# Nanobody mutations at the surface of a DUF3862 domain

Target, a DUF3862 domain-containing protein from Gammaproteobacteria: MFKKVTLTLCIATLTVLAGCNKLTEDNYSKLKMGMERKEVERIFGSPKECQSAFKATNCSWQEGDATLQVQFVESKVLSYFGNKIK

Starting nanobody: QVQLQESGGGLVQAGGSLRLSCAASGTIGSLNIRGWYRQAPGKEREFVATIVNPTIISYADSVKGRFTISRDNAKNTVYLQMNSLKPEDTAVYYCAVVNIGPTLTPYWGQGTQVTVSS

A model of the two together, with the target as the first chain:
């Protein structure tokens, strides 16, 4: 029981860092123009903020100093920019 | 600052055609969306068409097959070709530009009147 709790805590800590931090190079490399917003949210989770004007939407994600911004038109990726992605 | 100037509106018989133009001046970001909206008397402004780039174009259901949006980047101008016009298309037509980036910045034209007589 103690070993399982310790292993779970270590795994959860590593999994939480990797799982909570979805702003990774592997995930960022999955982004493509034309990708559906639902798929972007499957990869990165719910955005921290979104702003819309007309048919354009800019959404942002943040984990620590890492940020991701994705611009959508008609719910499809038009452009994206990551900063300090690890 | 972006300034937009619409032209090409007027009075036309039902079934006729008009071509609207919207010339932009000032600094527009390299990634932008251009569009047309319209407002009939007593109604809210409604979406008509948008164009980002040659491959990303959207239309309201009410105008699909009759209206065509296009842009000429060399002239910094967006067009709306309106065919098979109906009295229901009567409205003030507004050009819009949105610079796309970390902040979305919208700009509107002054509008041009389109009147379709039955």
């Amino acid at each position: 029981m103690f070993k399982k709790v310790t292993l779970t805590l270590c795994i959860a800590t590593l999994t939480v860092l990797a799982g909570c931090n979805k702003l990774t190079e592997d995930n960022y490399s999955k982004l493509k123009m034309g990708m559906e917003r639902k798929e972007v949210e499957r990869i990165f989770g719910s955005p921290k903020e979104c702003q819309s004007a007309f048919k354009a939407t800019n959404c942002s994600w943040q984990e620590g100093d890492a940020t991701l911004q994705v611009q959508f038109v008609e719910s499809k990726v038009l452009s994206y920019f990551g900063n300090k992605i690890k | 600052q972006v300034q937009l100037q619409e032209s090409g509106g007027g009075l036309v018989q039902a079934g006729g055609s008009l071509r609207l133009s919207c010339a932009a001046s000032g600094t527009i970001g390299s990634l932008n969306i251009r569009g047309w909206y319209r407002q009939a008397p007593g109604k809210e402004r409604e979406f008509v068409a948008t164009i980002v780039n040659p491959t990303i174009i959207s239309y309201a259901d009410s105008v699909k097959g009759r209206f065509t949006i296009s842009r000429d980047n060399a002239k910094n101008t967006v067009y709306l070709q309106m065919n098979s016009l109906k009295p229901e298309d009567t409205a003030v037509y507004y050009c819009a530009v949105v610079n796309i980036g970390p902040t979305l910045t919208p700009y509107w034209g002054q509008g041009t009147q389109v009147t379709v007589s039955s």

The target site comprised strand residues Q51–A53, A56–N58, Q71, V73, L78 and S79, and loop residues F54, K55 and E74. The nanobody initially packed against target F54 through framework Y37 and W108 and CDR3 residues A96, V98 and P106. Numbering is sequential along each chain, and all mutations were in the nanobody.

All structures and changes in binding described here were predicted, not measured. Each round was built on, and compared with, the incumbent, the best design so far.

## Round 1: L31→M/I56→L/G101→D

Predicted affinity decreased, and the variant could not be placed reliably. Binder L31 had packed against target L78, while I56 grazed target V73 and L78, and G101 grazed target N58 and Q71. The first two mutations were conservative, but aspartate added charge and may have restricted a flexible point in CDR3.

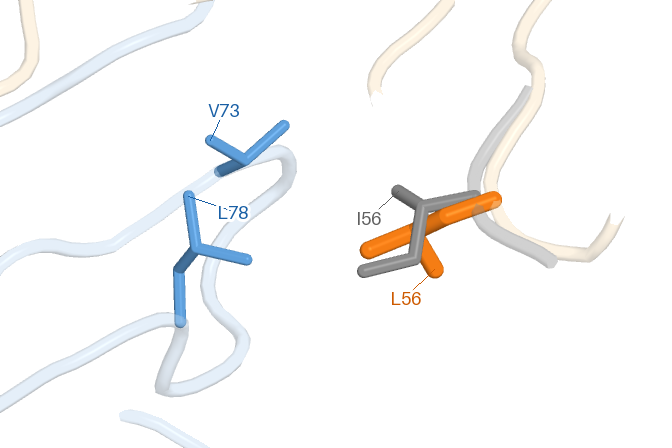
I56→L near target V73 and L78, overlaid on the earlier pose, with the old side chain gray, the new one orange and target residues blue. In every panel, a dashed line is a polar contact in that particular model; a bond that most other predictions lack is treated as absent in the text.

## Round 2: S30→G/V52→F/I57→P

The calculation disfavored this combination and gave no dependable pose. Only binder V52, in CDR2, had made a steady contact, with target L78. Glycine and proline alter backbone preferences, so the other two mutations could have acted indirectly.

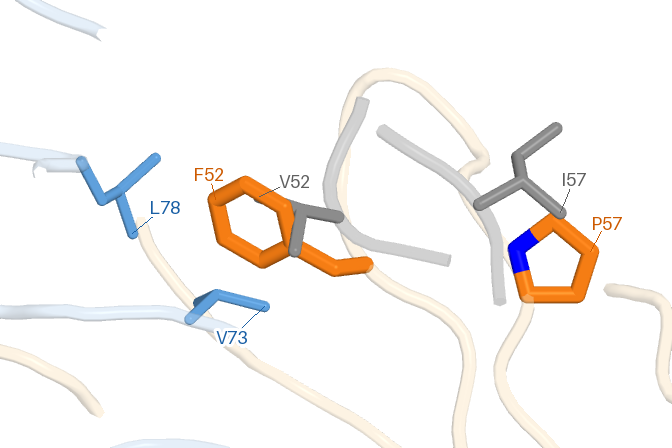
V52→F/I57→P with target V73 and L78.

## Round 3: L31→D/V52→F/L104→N

The modelled interaction weakened, leaving the orientation uncertain. Binder L31 and V52 had shared target L78, and L104 had lain against target Q51–A53 and A56–N58. Replacing both leucines with polar residues plausibly cost hydrophobic packing.

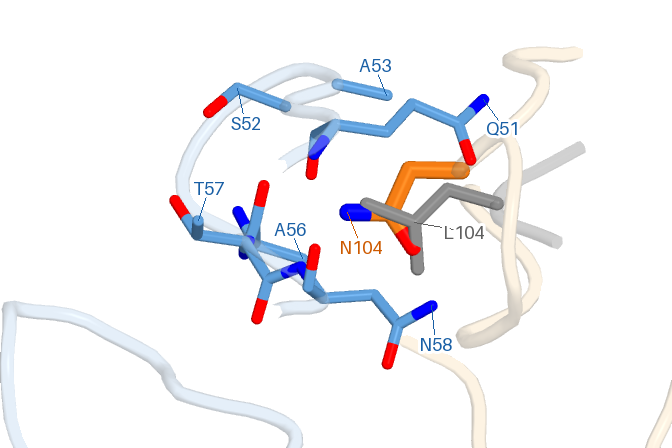
L104→N near target Q51–A53 and A56–N58, overlaid on the earlier pose.

## Round 4: P54→E/T55→V/P102→L

Predicted affinity fell, and no reliable complex emerged. Binder P54 and T55 had lacked steady target contacts, whereas the P102 backbone had hydrogen-bonded to target N58. Leucine could in principle keep that bond, so the contacts left the loss unexplained.

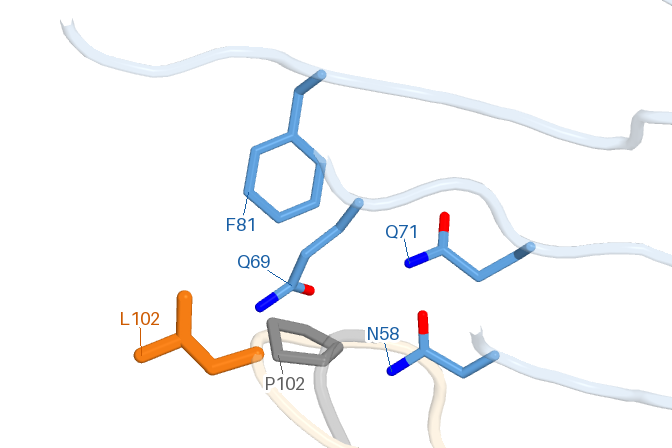
P102→L with target N58, Q69, Q71 and F81.

## Round 5: L31→W/I33→W/Y107→L

This set was disfavored by the calculation, with its placement unresolved. Binder L31 had rested on target L78, while I33 and Y107 had only brushed target V73 and F54, respectively. Two tryptophans may have been too bulky for CDR1.

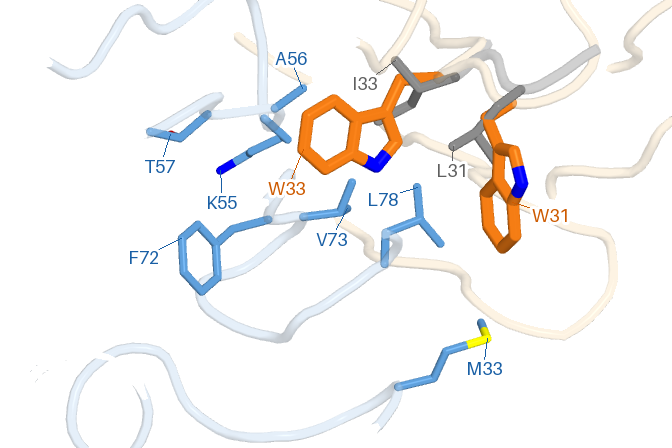
L31→W/I33→W near target K55, V73 and L78, overlaid on the earlier pose.

## Round 6: G101→Q/L104→A

The pair weakened the modelled interaction and yielded no trustworthy pose. Alanine removed most of the leucine side chain that had covered the target strands around A53 and A56. Glutamine added bulk where glycine had approached target N58 and Q71. Either could have contributed.

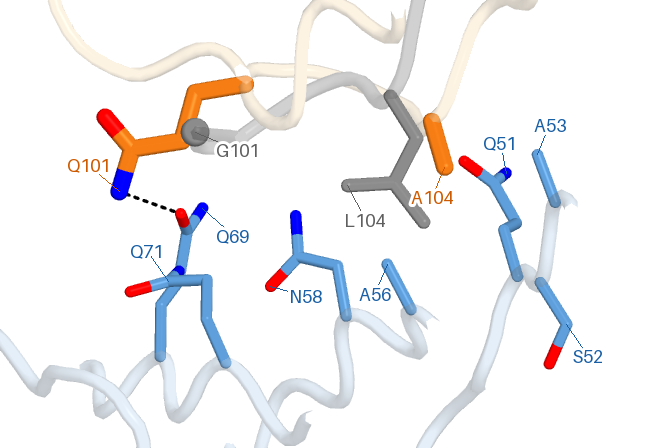
G101→Q/L104→A with target A53, A56, N58 and Q71.

## Round 7: L31→Y/A96→N/P106→L

Predicted affinity decreased, and the binding geometry was uncertain. Binder L31 had contacted target L78, while A96 and P106 had both packed against target F54. A polar asparagine may have been a poor neighbor for that aromatic ring.

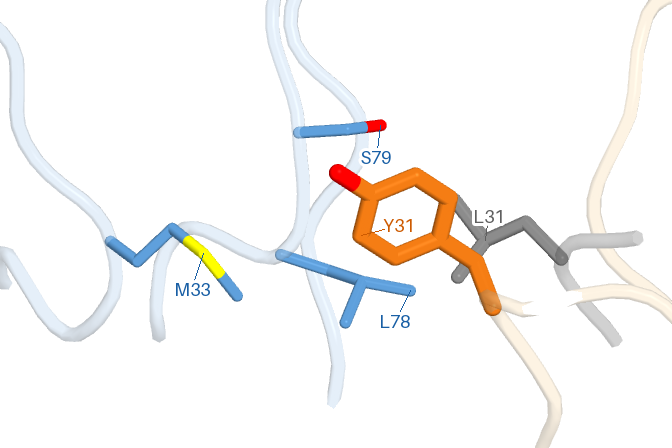
L31→Y with target M33, L78 and S79.

## Round 8: L31→D/P102→I

The calculation disfavored the pair and could not settle on a pose. Aspartate replaced a nonpolar partner of target L78 with a short, charged one, possibly at a desolvation cost. Whether isoleucine preserved the backbone bond to target N58 was unknown.

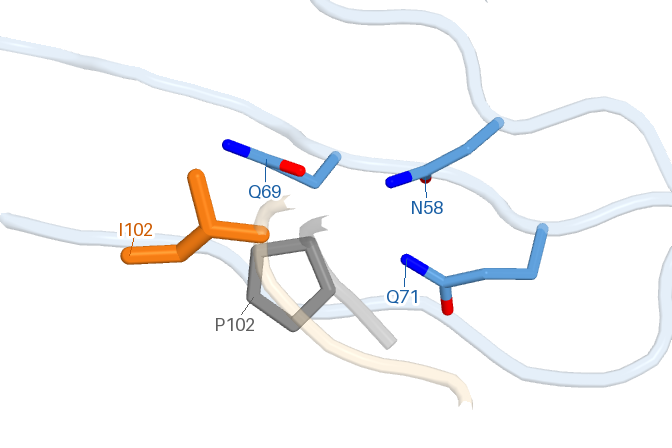
P102→I with target N58, Q69 and Q71.

## Round 9: T50→P/Y107→K

The modelled interaction became weaker, with no convincing placement. Binder T50 had packed against target K55, and Y107 had skimmed target F54. Proline, which lacks a backbone NH, may have disturbed the strand leading into CDR2.

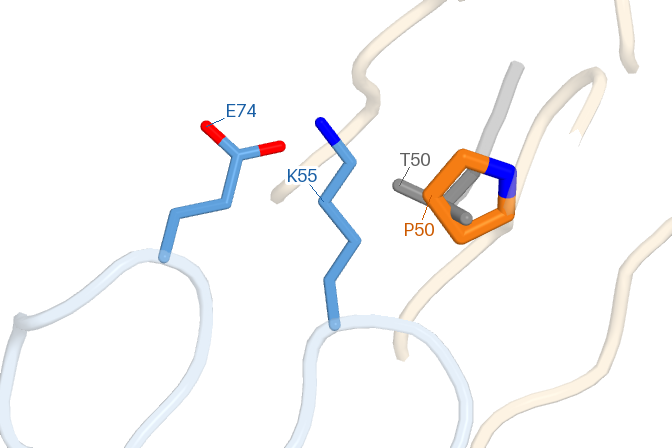
T50→P with target K55 and E74.

## Round 10: T50→A/P102→F

Predicted affinity increased, and this variant became the incumbent. Binder A50 packed against target F54, whereas threonine had contacted K55, and framework F47 also gained contact with F54. Binder F102 kept the backbone hydrogen bond to target N58 and added packing against target Q69. Fuller enclosure of F54 and the added aromatic contact were both plausible contributors.

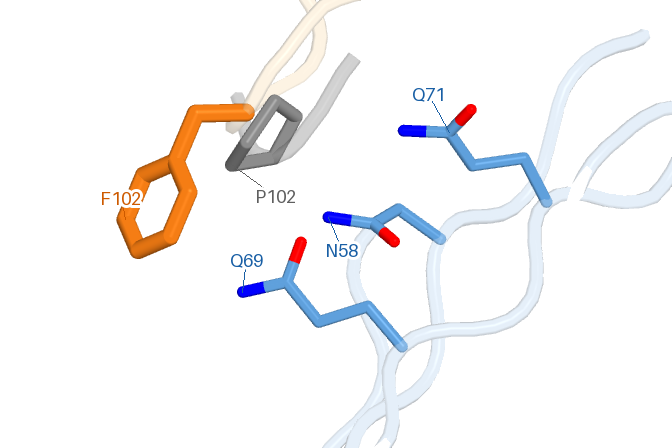
P102→F with target N58, Q69 and Q71.

## Round 11: A96→V/G101→H/L104→Y

The calculation strongly disfavored these mutations, and the pose became unreliable. In the incumbent, binder A96 contacted target F54, the G101 backbone hydrogen-bonded to target Q71, and L104 covered target S52, A53 and A56–N58. Rings at 101 and 104 may have crowded this close fit.

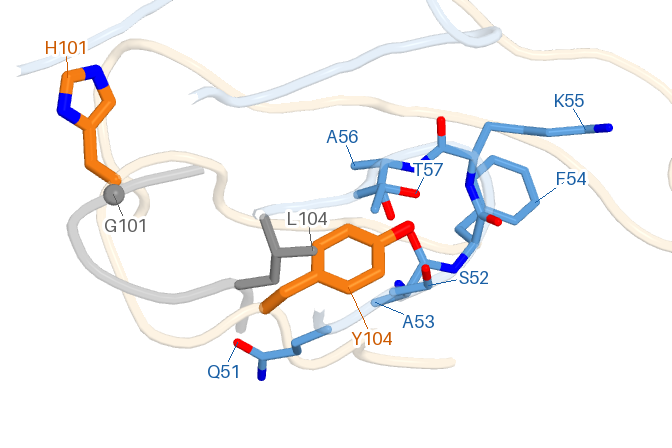
G101→H/L104→Y near target Q51–T57, overlaid on the earlier pose.

## Round 12: G35→N/T103→L

Predicted affinity dropped sharply, with no dependable complex. Binder G35 had made only marginal contact with target F54, as had T103 with target N58. These contacts explained little, although a side chain at 35 might have intruded on the space occupied by F54.

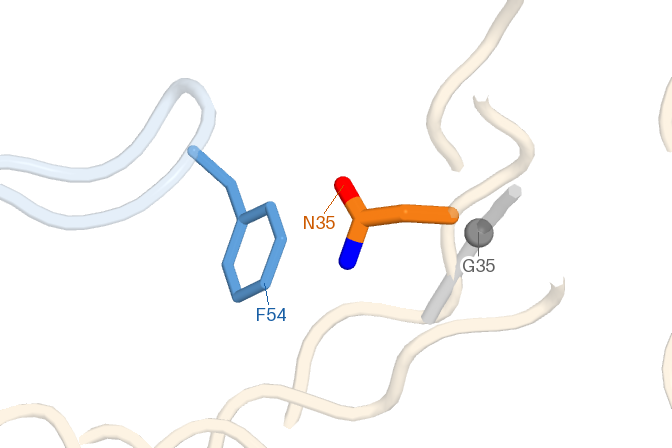
G35→N with target F54.

## Round 13: I33→L/A96→I/P106→D

The modelled interaction strengthened, and all three mutations were carried forward. Binder L33 kept isoleucine's contacts with target F54 and K55 but exchanged V73 for A56. Binder I96 offered target F54 more nonpolar surface than alanine had, and D106 packed against target A53 as the incumbent's proline had. A snugger fit around F54 was one possible explanation, though no mutation was tested alone.

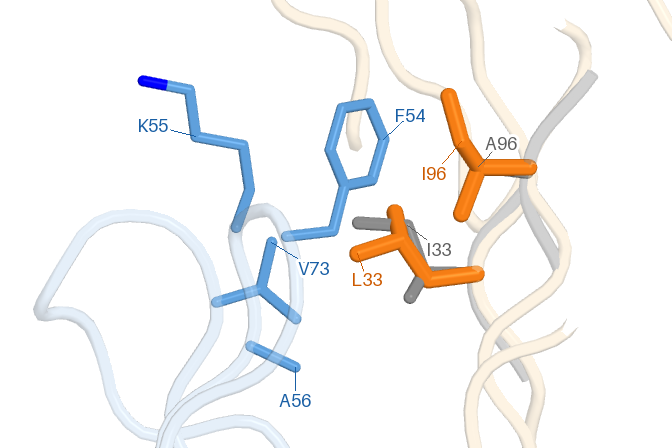
I33→L/A96→I with target F54, K55, A56 and V73.

## Round 14: G35→S/L104→G

A large decrease in predicted affinity followed, and the variant's position was indeterminate. Binder L104 had packed across the target strands and formed a backbone hydrogen bond to target Q51. Glycine removed the side chain and probably loosened the loop, while serine at 35 added bulk near target F54.

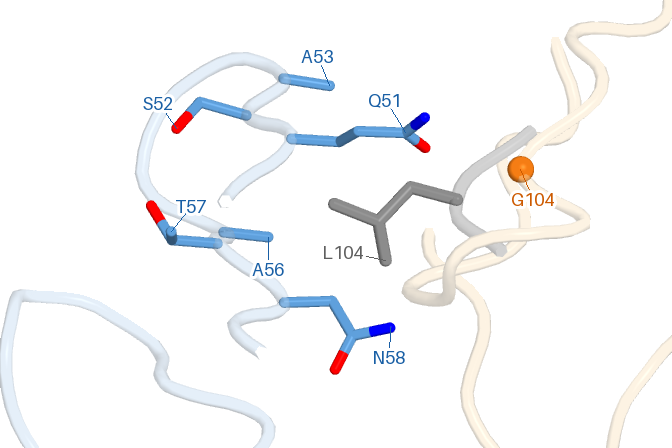
L104→G with target Q51–A53 and A56–N58.

## Round 15: L31→R/V52→F/F102→Q

The calculation favored this combination, making it the incumbent. Binder R31 retained packing against target L78 and added hydrogen bonds to target Q71 and S79, consistent with arginine's long aliphatic stem and polar tip. Binder F52 reached target L78 as well as V73, and I100 also gained contact with L78.

Binder Q102 kept the backbone bond to target N58 but lost the bond and packing with target Q69, while binder S58 stopped packing against target E74. V52→F had appeared in two disfavored sets, so its own contribution remained uncertain.

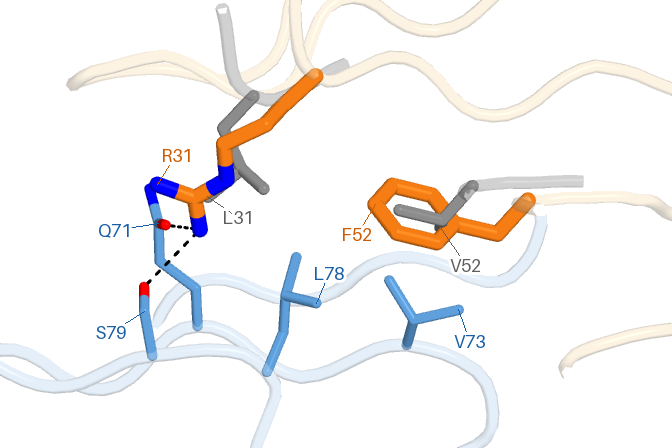
L31→R/V52→F with target Q71, V73, L78 and S79.

## Round 16: R31→I/L33→I/I96→A

The modelled interaction became much weaker, and no reliable pose remained. Isoleucine at 31 could not reproduce arginine's hydrogen bonds to target Q71 and S79. The other mutations restored the starting residues at two positions contacting target F54, so both polar contacts and packing may have suffered.

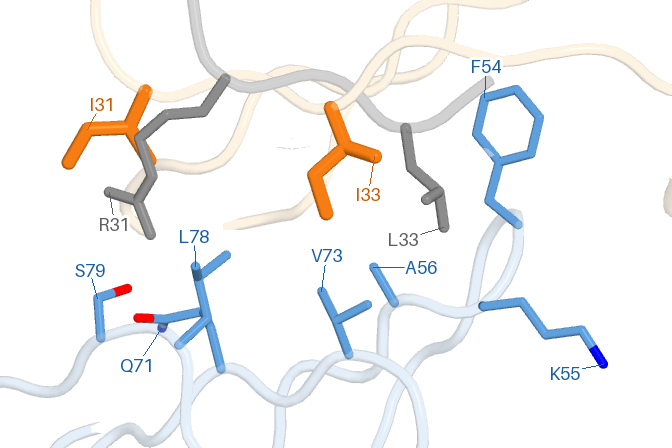
R31→I/L33→I with target F54–A56, Q71, L78 and S79.

## Round 17: V98→E/I100→Q/D106→R

Predicted affinity decreased steeply, leaving the arrangement unresolved. Binder V98 had packed against target A53 and F54, I100 against target A56 and L78, and D106 against target A53. Polar replacements at 98 and 100 probably suited these nonpolar partners poorly, and the charge at 106 was reversed as well.

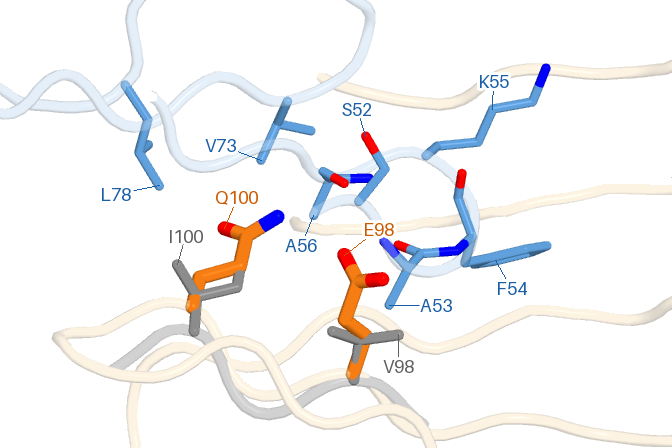
V98→E/I100→Q near target A53, F54, A56 and L78, overlaid on the earlier pose.

## Final design and target preferences

The best design, from round 15, carried L31→R/I33→L/T50→A/V52→F/A96→I/P102→Q/P106→D. Its predicted affinity was far higher than the starting design's, and its modelled interface was moderately confident.

Final nanobody: QVQLQESGGGLVQAGGSLRLSCAASGTIGSRNLRGWYRQAPGKEREFVAAIFNPTIISYADSVKGRFTISRDNAKNTVYLQMNSLKPEDTAVYYCIVVNIGQTLTDYWGQGTQVTVSS

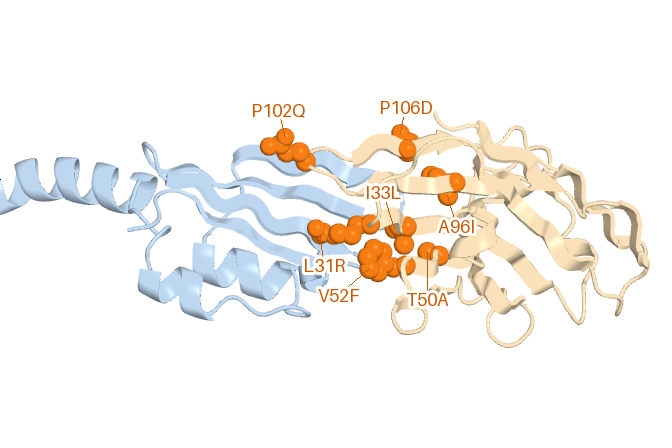
The whole final complex, with the target pale blue, the binder pale orange and side chains differing from the start as orange spheres.

The predictions favored a nonpolar and aromatic enclosure for target F54, built from binder L33, Y37, F47, A50, I96 and V98. Target V73 and L78 paired with binder F52, with I100 also covering L78. At 31, the favored arginine combined packing on target L78 with hydrogen bonds to Q71 and S79. Binder S58 supplied a hydroxyl-bearing partner for target E74.

In CDR3, the calculations favored leucine at 104 against the target strands, with backbone hydrogen bonds from binder 101, 102 and 104 to target N58, Q71 and Q51. Position 102 kept its bond as proline, phenylalanine or glutamine.

Every variant replacing binder G35, G101 or L104 was disfavored, as were those with proline at 50, aspartate at 31, or polar residues at 96, 98 or 100. These are the changes the predictions suggest avoiding, although each was tested only alongside other mutations.